Biochemist: The target is an acetyltransferase from Gammaproteobacteria, and the site mixes greasy and aromatic side chains with charges and exposed backbone. How does a small helical binder cover the first without stranding the polar groups?

Target: MPKISLIAPTLAHQSQILSLAKAFEDNGLVLHGMSLSLFDSYEDWLNFSRAPAGTPAPNHTFVKVADDTFFGVDELGFVLGVINVRYQLNEFLKVQGGHIGYSTHPNYWGQGITSQMLKLALTHCQQNGLNQVLITCDDNNLASAKVIENHGGILENKLNTNGKTIRRYWIDI

Starting binder: MESDEERLTDRDLEIMEEFNRFIDLLKKNGAKKISPKELKELLRKHSPDMSDEYIDFFVQLIFMYLAFQ

Structure prediction before any mutation:
């Protein structure tokens, strides 16, 4: 079992992140917790990820929420996952996105990596003044649902959105 | 039983229904990347009776979805 730490993104992570994003794309999966689609490069994403809340997105359609993005790394420094913590919920996040989005590299599923990242992120949320955390997952993503429930997730409801059903869980922290 | 304080409002559910229609429209359009201006024109063409304020709100919501999906 890899021991996971959360670290802040740096420019040196670019090749690993592009490889991670490609692994998700090649498997027909969405990389939750990090989206490069609005940015021309990893460096542009990185600069935005470090910007203060209220900073306009590059296309000026919305503003950055207060958030932090972390990479889950093993003891050798390999990036095995990404997790984004959003301290403010905009209109999308309130309904569908939640306080936490995350992904684990597809080749490393089933090794407790997601559970370790979530535990560390929940501690971070508590230290930043949150008392409750909204986390969502696809209804058919039973692995994600189990991880959330194992961390105290209580199902509030399910919603039909984007051609699928999502579960909305709350965790008291 | 459902939590009263954490429940989505009827308004939230109406917005979500319209959001789903627009996401389906965007997928049918086939573009992998769309500008805010192009998206606004697409939504206005599809929903000509919708106010510019609501079109702008849904443009915003769709780009939030793309950023945080």
């Amino acid at each position: 079992m890899p021991k996971i730490s959360l670290i802040a993104p740096t420019l040196a992570h670019q090749s690993q992140i592009l490889s991670l994003a490609k692994a998700f794309e090649d498997n027909g999966l969405v990389l939750h917790g990090m989206s490069l689609s609005l940015f021309d490069s990893y460096e542009d994403w990185l600069n935005f990820s470090r910007a203060p809340a209220g900073t306009p997105a590059p296309n000026h359609t919305f503003v950055k929420v207060a958030d932090d993005t972390f990479f889950g790394v093993d003891e050798l420094g390999f990036v095995l996952g990404v997790i984004n913590v959003r301290y403010q919920l905009n209109e999308f996040l309130k309904v569908q996105g939640g306080h936490i989005g995350y992904s684990t590299h597809p080749n490393y599923w089933g090794q407790g990596i997601t559970s370790q990242m979530l535990k560390l992120a929940l501690t971070h949320c508590q230290q930043n003044g949150l008392n409750q955390v909204l986390i969502t997952c696809d209804d058919n993503n039973l692995a994600s649902a189990k991880v959330i429930e194992n961390h105290g997730g209580i199902l509030e409801n399910k919603l039909n959105t984007n051609g699928k059903t999502i579960r909305r869980y709350w965790i008291d922290i | 039983m459902e939590s009263d304080e954490e429940r989505l409002t009827d308004r939230d559910l109406e917005i979500m229904e319209e959001f789903n229609r627009f996401i389906d429209l965007l997928k049918k359009n086939g573009a992998k990347k769309i500008s805010p201006k192009e998206l606004k024109e697409l939504l206005r063409k599809h929903s000509p009776d919708m106010s510019d304020e609501y079109i702008d709100f849904f443009v915003q919501l769709i780009f939030m979805y793309l950023a945080f999906q």

Structural biologist: That is the problem facing each design, which we compare with the parent sequence, the best one so far. All structures and binding effects here are computed, and none is measured. Edits always refer to binder residues.

Biochemist: What about Q60R? In helix 4, Q60 hydrogen-bonds to the backbone of target T61.

Structural biologist: It is predicted to bind better and becomes the parent sequence. R60 rests against T61 without that hydrogen bond, and binder M16 gains contact with target T161. Arginine's long chain may offer useful packing.

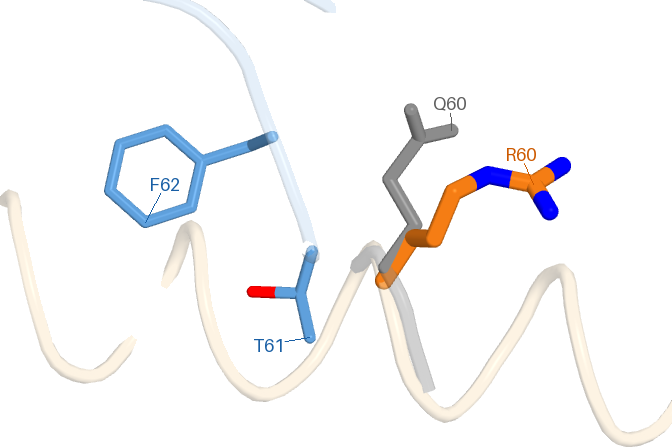
Q60R beside target T61 and F62, with the old side chain gray, the new one orange and target residues blue. Here and below, any dashes link polar atoms that lie close in one sampled model; the text goes by what most predictions agree on, which may be fewer bonds.

Biochemist: And D12E/F58K? D12, in helix 2, forms a salt bridge with target K94, while F58, in helix 4, has no steady target contact.

Structural biologist: The pair is predicted to be strongly deleterious, and no reliable binding arrangement emerges. Glutamate may misplace the charge, or lysine may disturb the binder's own packing.

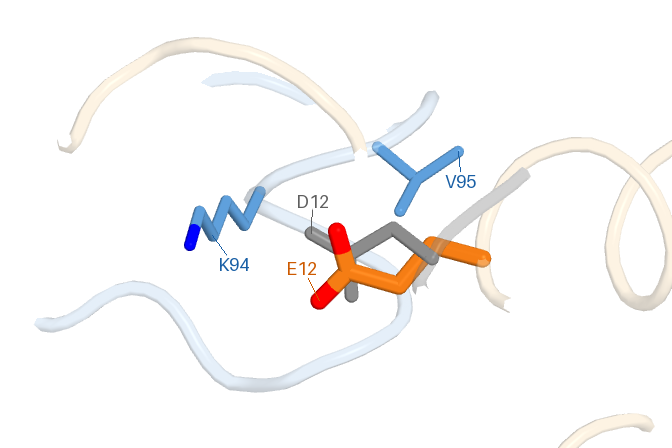
D12E near target K94 and V95.

Biochemist: Take E5D/E6F/F63N. In helix 1, E5 grazes target K94, and E6 grazes K94, Q132 and W170. F63, in helix 4, lies against target L38, T61 and F62.

Structural biologist: This design is predicted to bind much worse, with its placement uncertain. Trading the F63 ring for a small amide is a plausible cause, though the other edits could contribute.

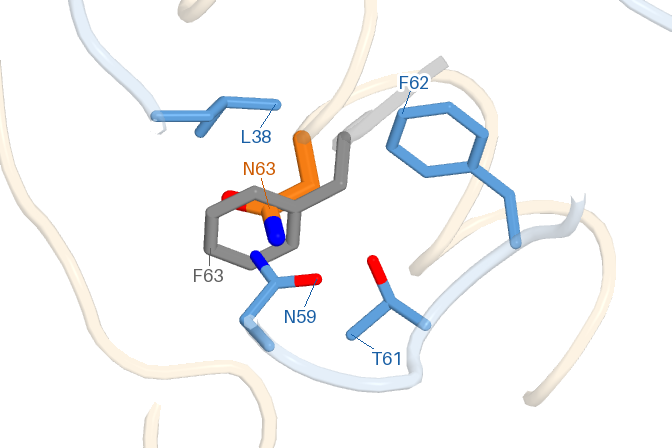
F63N laid onto the earlier design's pose, with target L38, N59, T61 and F62.

Biochemist: What does Y65Q/F68Q do? In helix 4, Y65 touches target F92 and hydrogen-bonds to N162, and F68 nestles among target F62, V65, R86, F92 and L93.

Structural biologist: It is expected to reduce affinity sharply, and the binder finds no convincing position. Glutamines probably cannot replace the broad ring surfaces over this largely hydrophobic patch.

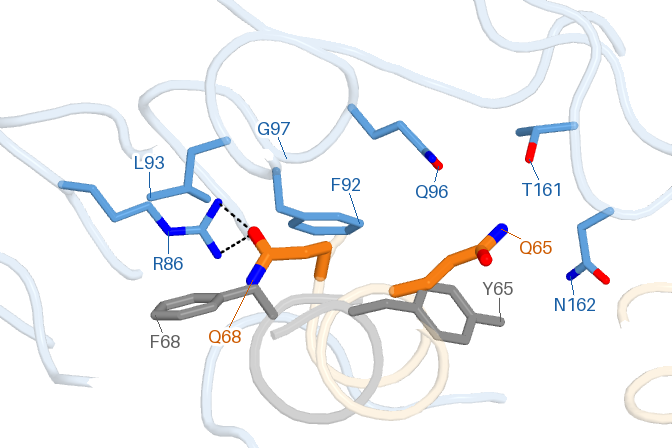
Y65Q/F68Q with target residues including R86, F92, L93 and N162.

Biochemist: How about M16V/F68Y? M16, in helix 2, contacts target V95, Q96 and T161, and F68 occupies that same patch.

Structural biologist: Together they are predicted to be beneficial, and both carry forward. V16 sits against target L159. Y68 keeps the ring's contacts, hydrogen-bonds to the backbone of target V65, and bonds to R86 through its own backbone. Adding a polar anchor without sacrificing packing may explain the gain, but V16 could share the credit.

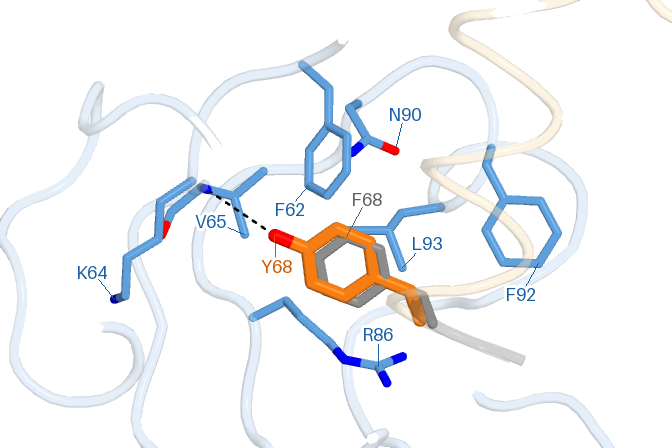
F68Y with target residues including F62, V65, R86, F92 and L93.

Biochemist: Consider E17T/F57D. E17, in helix 2, has no lasting target contact, and F57, in helix 4, leans on target E91.

Structural biologist: Binding is predicted to be far worse. T17 reaches target T161, but D57 makes no steady contact, and binder N20 and K27 lose hydrogen bonds around target N160 and N162. Replacing a ring with an acid near E91 looks unfavorable.

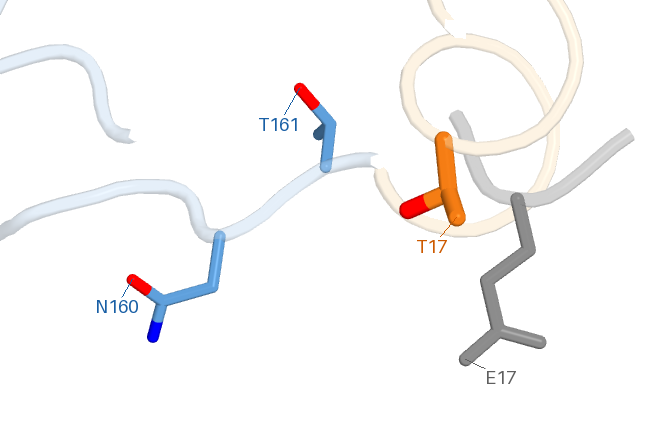
E17T beside target N160 and T161.

Biochemist: And F19L/L66N? F19, in helix 2, brushes target Q96 and T161. The backbone of L66, in helix 4, hydrogen-bonds to target S35.

Structural biologist: A large drop in affinity is expected. Neither new residue holds a target contact, and binder F63 loses target L38. Asparagine is a poorer helix former and leucine is smaller than phenylalanine, so either might unsettle the binder's shape.

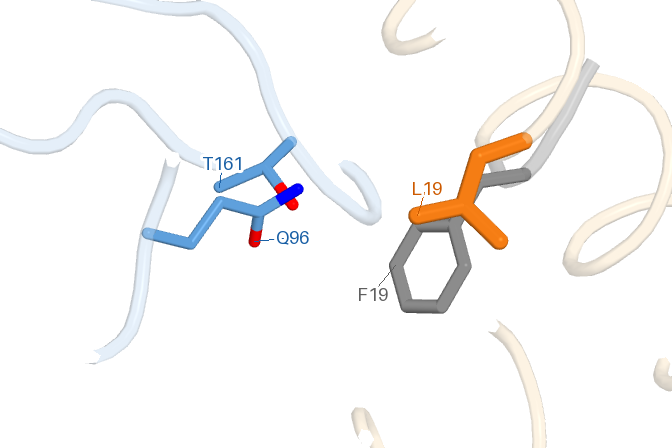
F19L near target Q96 and T161.

Biochemist: What about F57R alone, replacing the ring that rests on target E91?

Structural biologist: It is predicted to bind much worse. R57 does form a salt bridge with E91, so the contacts do not explain the loss. Since aspartate also appears in a poorer design, I infer that this position needs hydrophobic bulk, perhaps to support the fold.

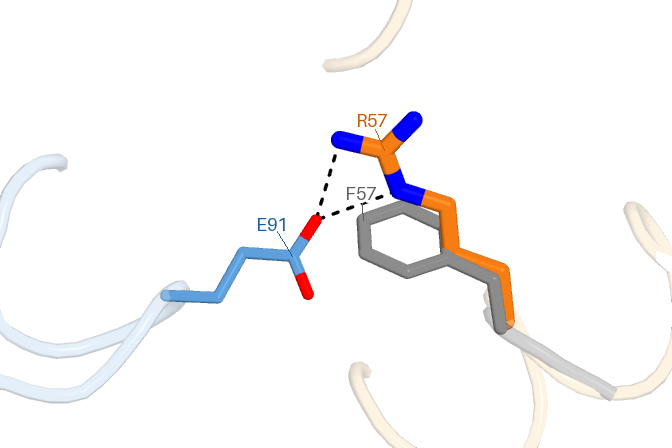
F57R beside target E91.

Biochemist: Take N20F/R60E/Y65H. In helix 2, N20 hydrogen-bonds to target T161 and the backbone of N160 and N162. R60 now only skims target T61, and Y65 contacts F92 and N162.

Structural biologist: The combination is predicted to be highly deleterious. F20 lies against target Q96, T161 and I166, E60 touches F62, and H65 retains F92. The hydrogen bonds from positions 20 and 65 vanish, and the new packing apparently cannot compensate.

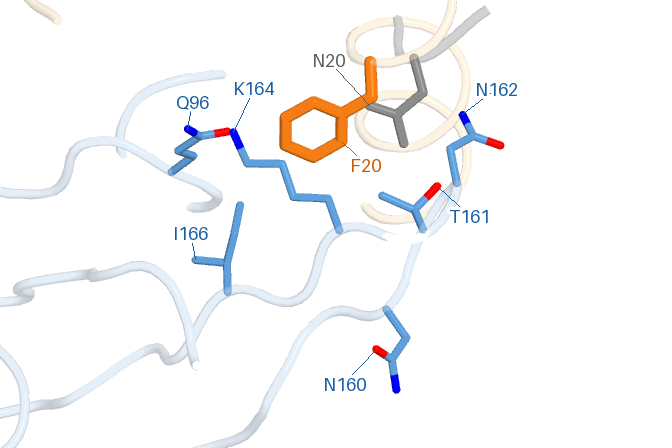
N20F with target residues including Q96, N160, T161, N162 and I166.

Biochemist: How does D12M/Q69S fare? D12 pairs with target K94, while Q69, at the binder's tail, touches target V30 and hydrogen-bonds through its backbone to H32.

Structural biologist: It is expected to reduce affinity greatly. M12 only grazes target V95, and S69 makes glancing contacts around V30 and H32. Losing the salt bridge, the tail's grip or both could be responsible.

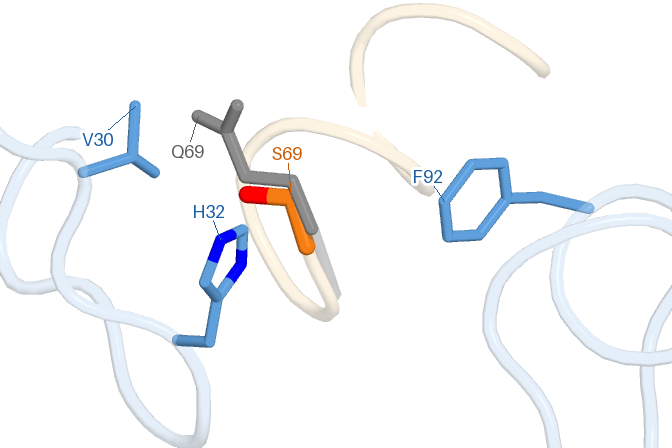
Q69S near target V30, H32 and F92.

Biochemist: And S3D, in helix 1, where serine has no steady target contact?

Structural biologist: That edit is predicted to be neutral, so the parent sequence stays. D3 also remains clear of the target, which probably makes its charge unimportant.

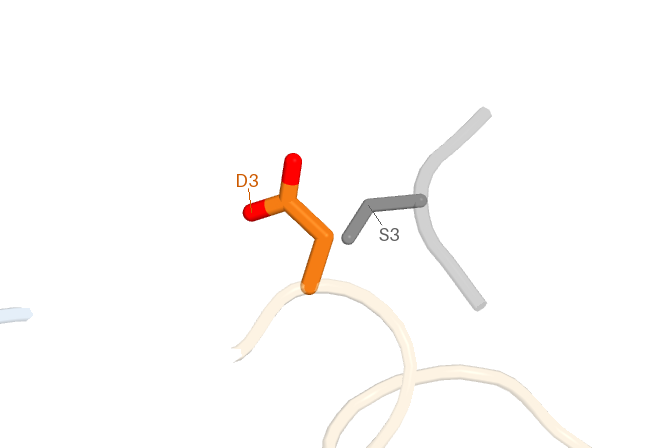
S3D with the old binder laid onto the new pose and no target residue close enough to draw.

Biochemist: What of L8F/K27G? L8, in the loop after helix 1, contacts target V95 and R168. K27, in helix 2, hydrogen-bonds to target N162.

Structural biologist: It is predicted to bind about as well, and is not kept. F8 adds target N157 and L159 and a backbone hydrogen bond to E156, while G27 loses N162. A gain may cancel a loss, or both may matter little.

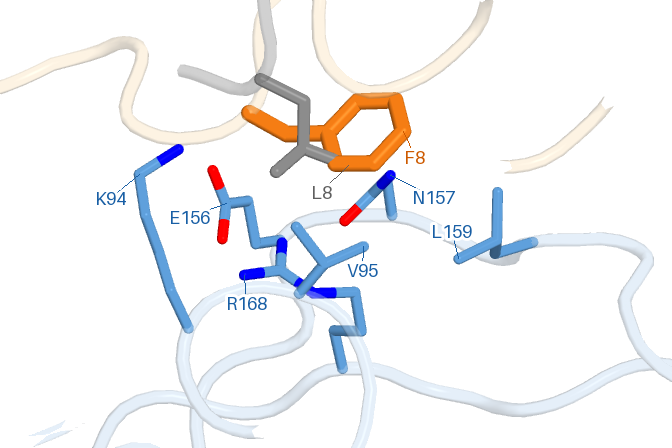
L8F with target residues including V95, E156, N157, L159 and R168.

Biochemist: And L66M, where the leucine's backbone bonds to target S35?

Structural biologist: No real change in affinity is expected, and L66 stays. M66 preserves the bond, presumably because methionine, unlike asparagine, suits a helix about as well as leucine does.

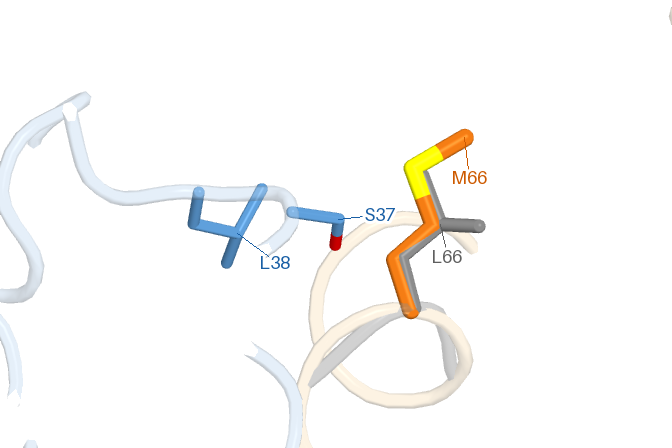
L66M near target S37 and L38.

Biochemist: What does E17T do alone, given that E17 holds no target contact?

Structural biologist: It is predicted to be neutral and is not adopted. T17 makes no steady contact here either. That points to F57D as the likely source of the loss in E17T/F57D.

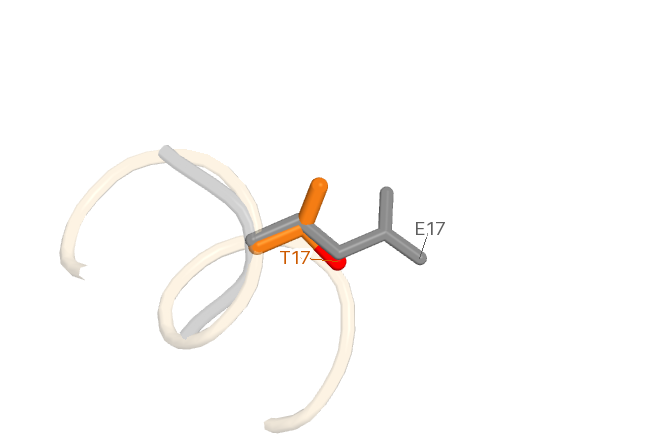
E17T, with no target residue close enough to draw.

Biochemist: Consider L8I/Q69F. L8 lies against target V95 and R168, and Q69 holds V30 and H32.

Structural biologist: This design is predicted to bind far worse. I8 keeps its contacts and adds target L159. F69 abandons V30 and H32 for R86, F92 and L93, and binder N20 loses its bond to target N160. The new ring may compete with binder Y68 for that patch, though L8I could also contribute.

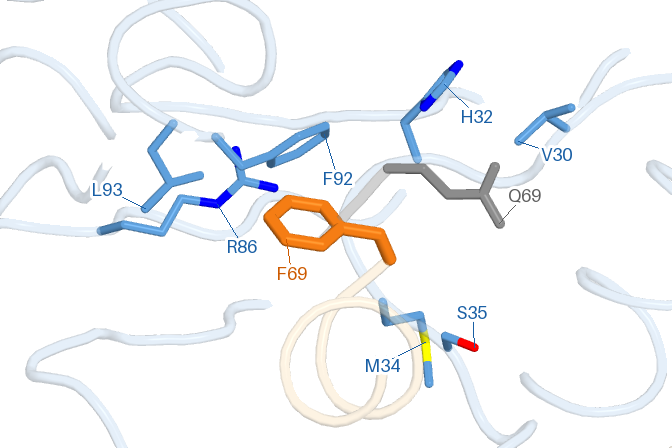
Q69F with target residues including V30, H32, R86, F92 and L93.

Biochemist: And I15L/F63Y/Y65L? I15, in helix 2, has no steady target contact. F63 covers target L38, T61 and F62, and Y65 meets F92 and N162.

Structural biologist: These edits are predicted to be severely deleterious, leaving no trustworthy model of the complex. A hydroxyl may fit poorly at 63, and leucine at 65 offers neither a ring nor a side-chain hydrogen bond, but the causes cannot be separated.

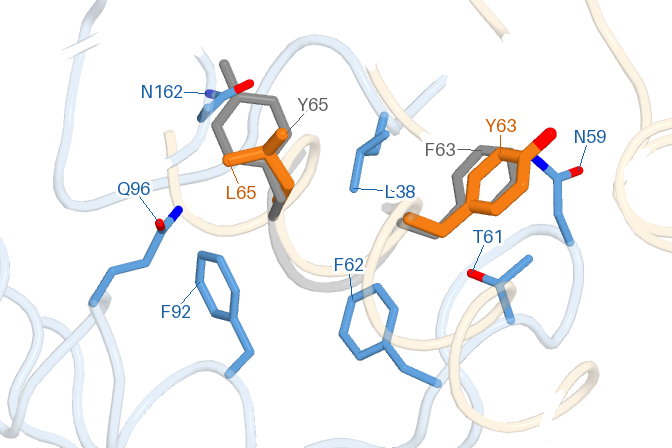
F63Y/Y65L with target residues including L38, T61, F62, F92 and N162.

Biochemist: What about E6R/R7Y/L13F? E6 skims target E156 and W170, R7 in the loop skims E156, and L13 in helix 2 just reaches target L159.

Structural biologist: The set is expected to enhance affinity and becomes the parent sequence. R6 forms a salt bridge with target D172, packs against Q132 and W170, and hydrogen-bonds to both, using its backbone for W170. Y7 rests on E156, and F13 on L159. Firmer contacts and a positive charge near target acids probably help, though no edit is isolated.

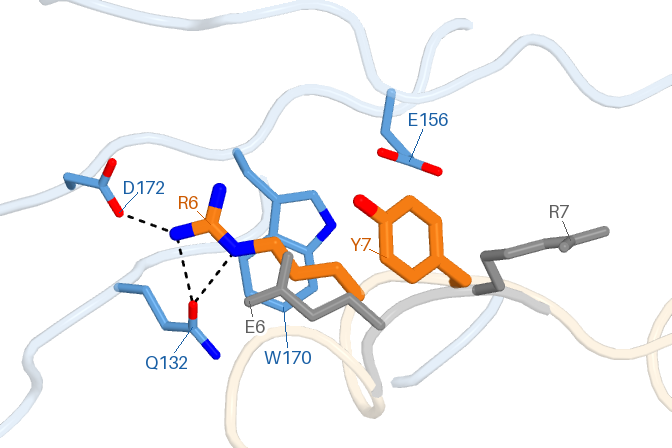
E6R/R7Y with target Q132, E156, W170 and D172.

Biochemist: And N20D/P36F? N20 bonds to target N160, T161 and N162, and P36, in helix 3, sits against target N59 and T61.

Structural biologist: The pair is predicted to bind worse, so it is set aside. D20 keeps T161 and N162 but loses the N160 backbone bond, perhaps because aspartate lacks the amide's hydrogen-bond donor. F36 only brushes proline's former partners, and binder F63 and L66 lose target L38 and S35. Either edit could account for the decline.

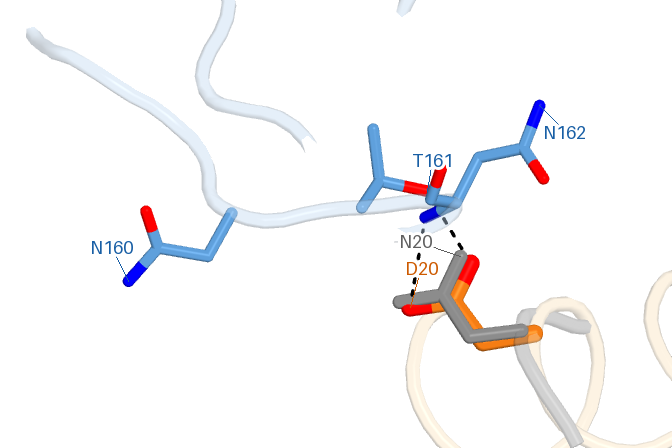
N20D beside target N160, T161 and N162.

Biochemist: Which design comes out best overall?

Structural biologist: The one carrying E6R/R7Y/L13F/M16V/Q60R/F68Y. It is predicted to bind far better than the starting binder, with a confidently modelled interface.

Final binder: MESDERYLTDRDFEIVEEFNRFIDLLKKNGAKKISPKELKELLRKHSPDMSDEYIDFFVRLIFMYLAYQ

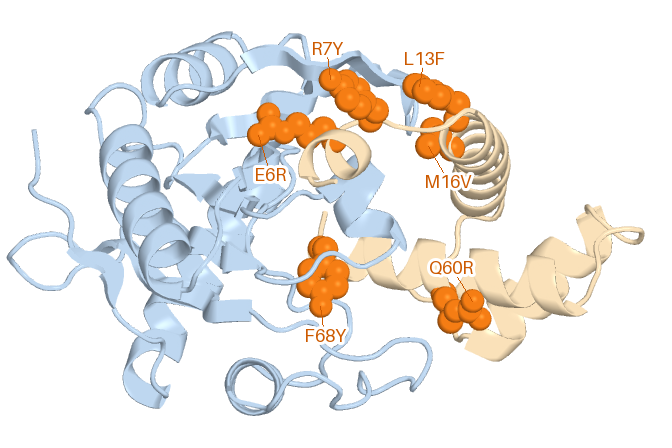
The whole final complex, with the target pale blue, the binder pale orange and side chains that differ from the start as orange spheres.

Biochemist: So what does this target want from a binder?

Structural biologist: The predictions favor a hydrophobic, aromatic face on helix 4. F57 and L61 meet target E91, F63 and M64 meet F62, Y65 covers F92, and Y68 combines ring packing with a bond to the backbone of target V65. R60 adds packing against target T61.

Elsewhere they favor an amide at 20 for target N160 through N162, glutamine at 69 for V30 and H32, and hydrophobic residues at 8, 13 and 16 around L159. Arginine at 6 suits target W170 and D172, with Y7 against E156. Many of these preferences rest on combined edits, so they are inferences.

Positions 3 and 17 tolerate the polar edits seen here, and 66 accepts methionine. The predictions argue against charge at 57, against giving up the rings at 63, 65 and 68, and, more tentatively, against changing D12 or trading the amides at 20 and 69 for bulk. An extra contact, even a salt bridge, does not by itself improve predicted binding.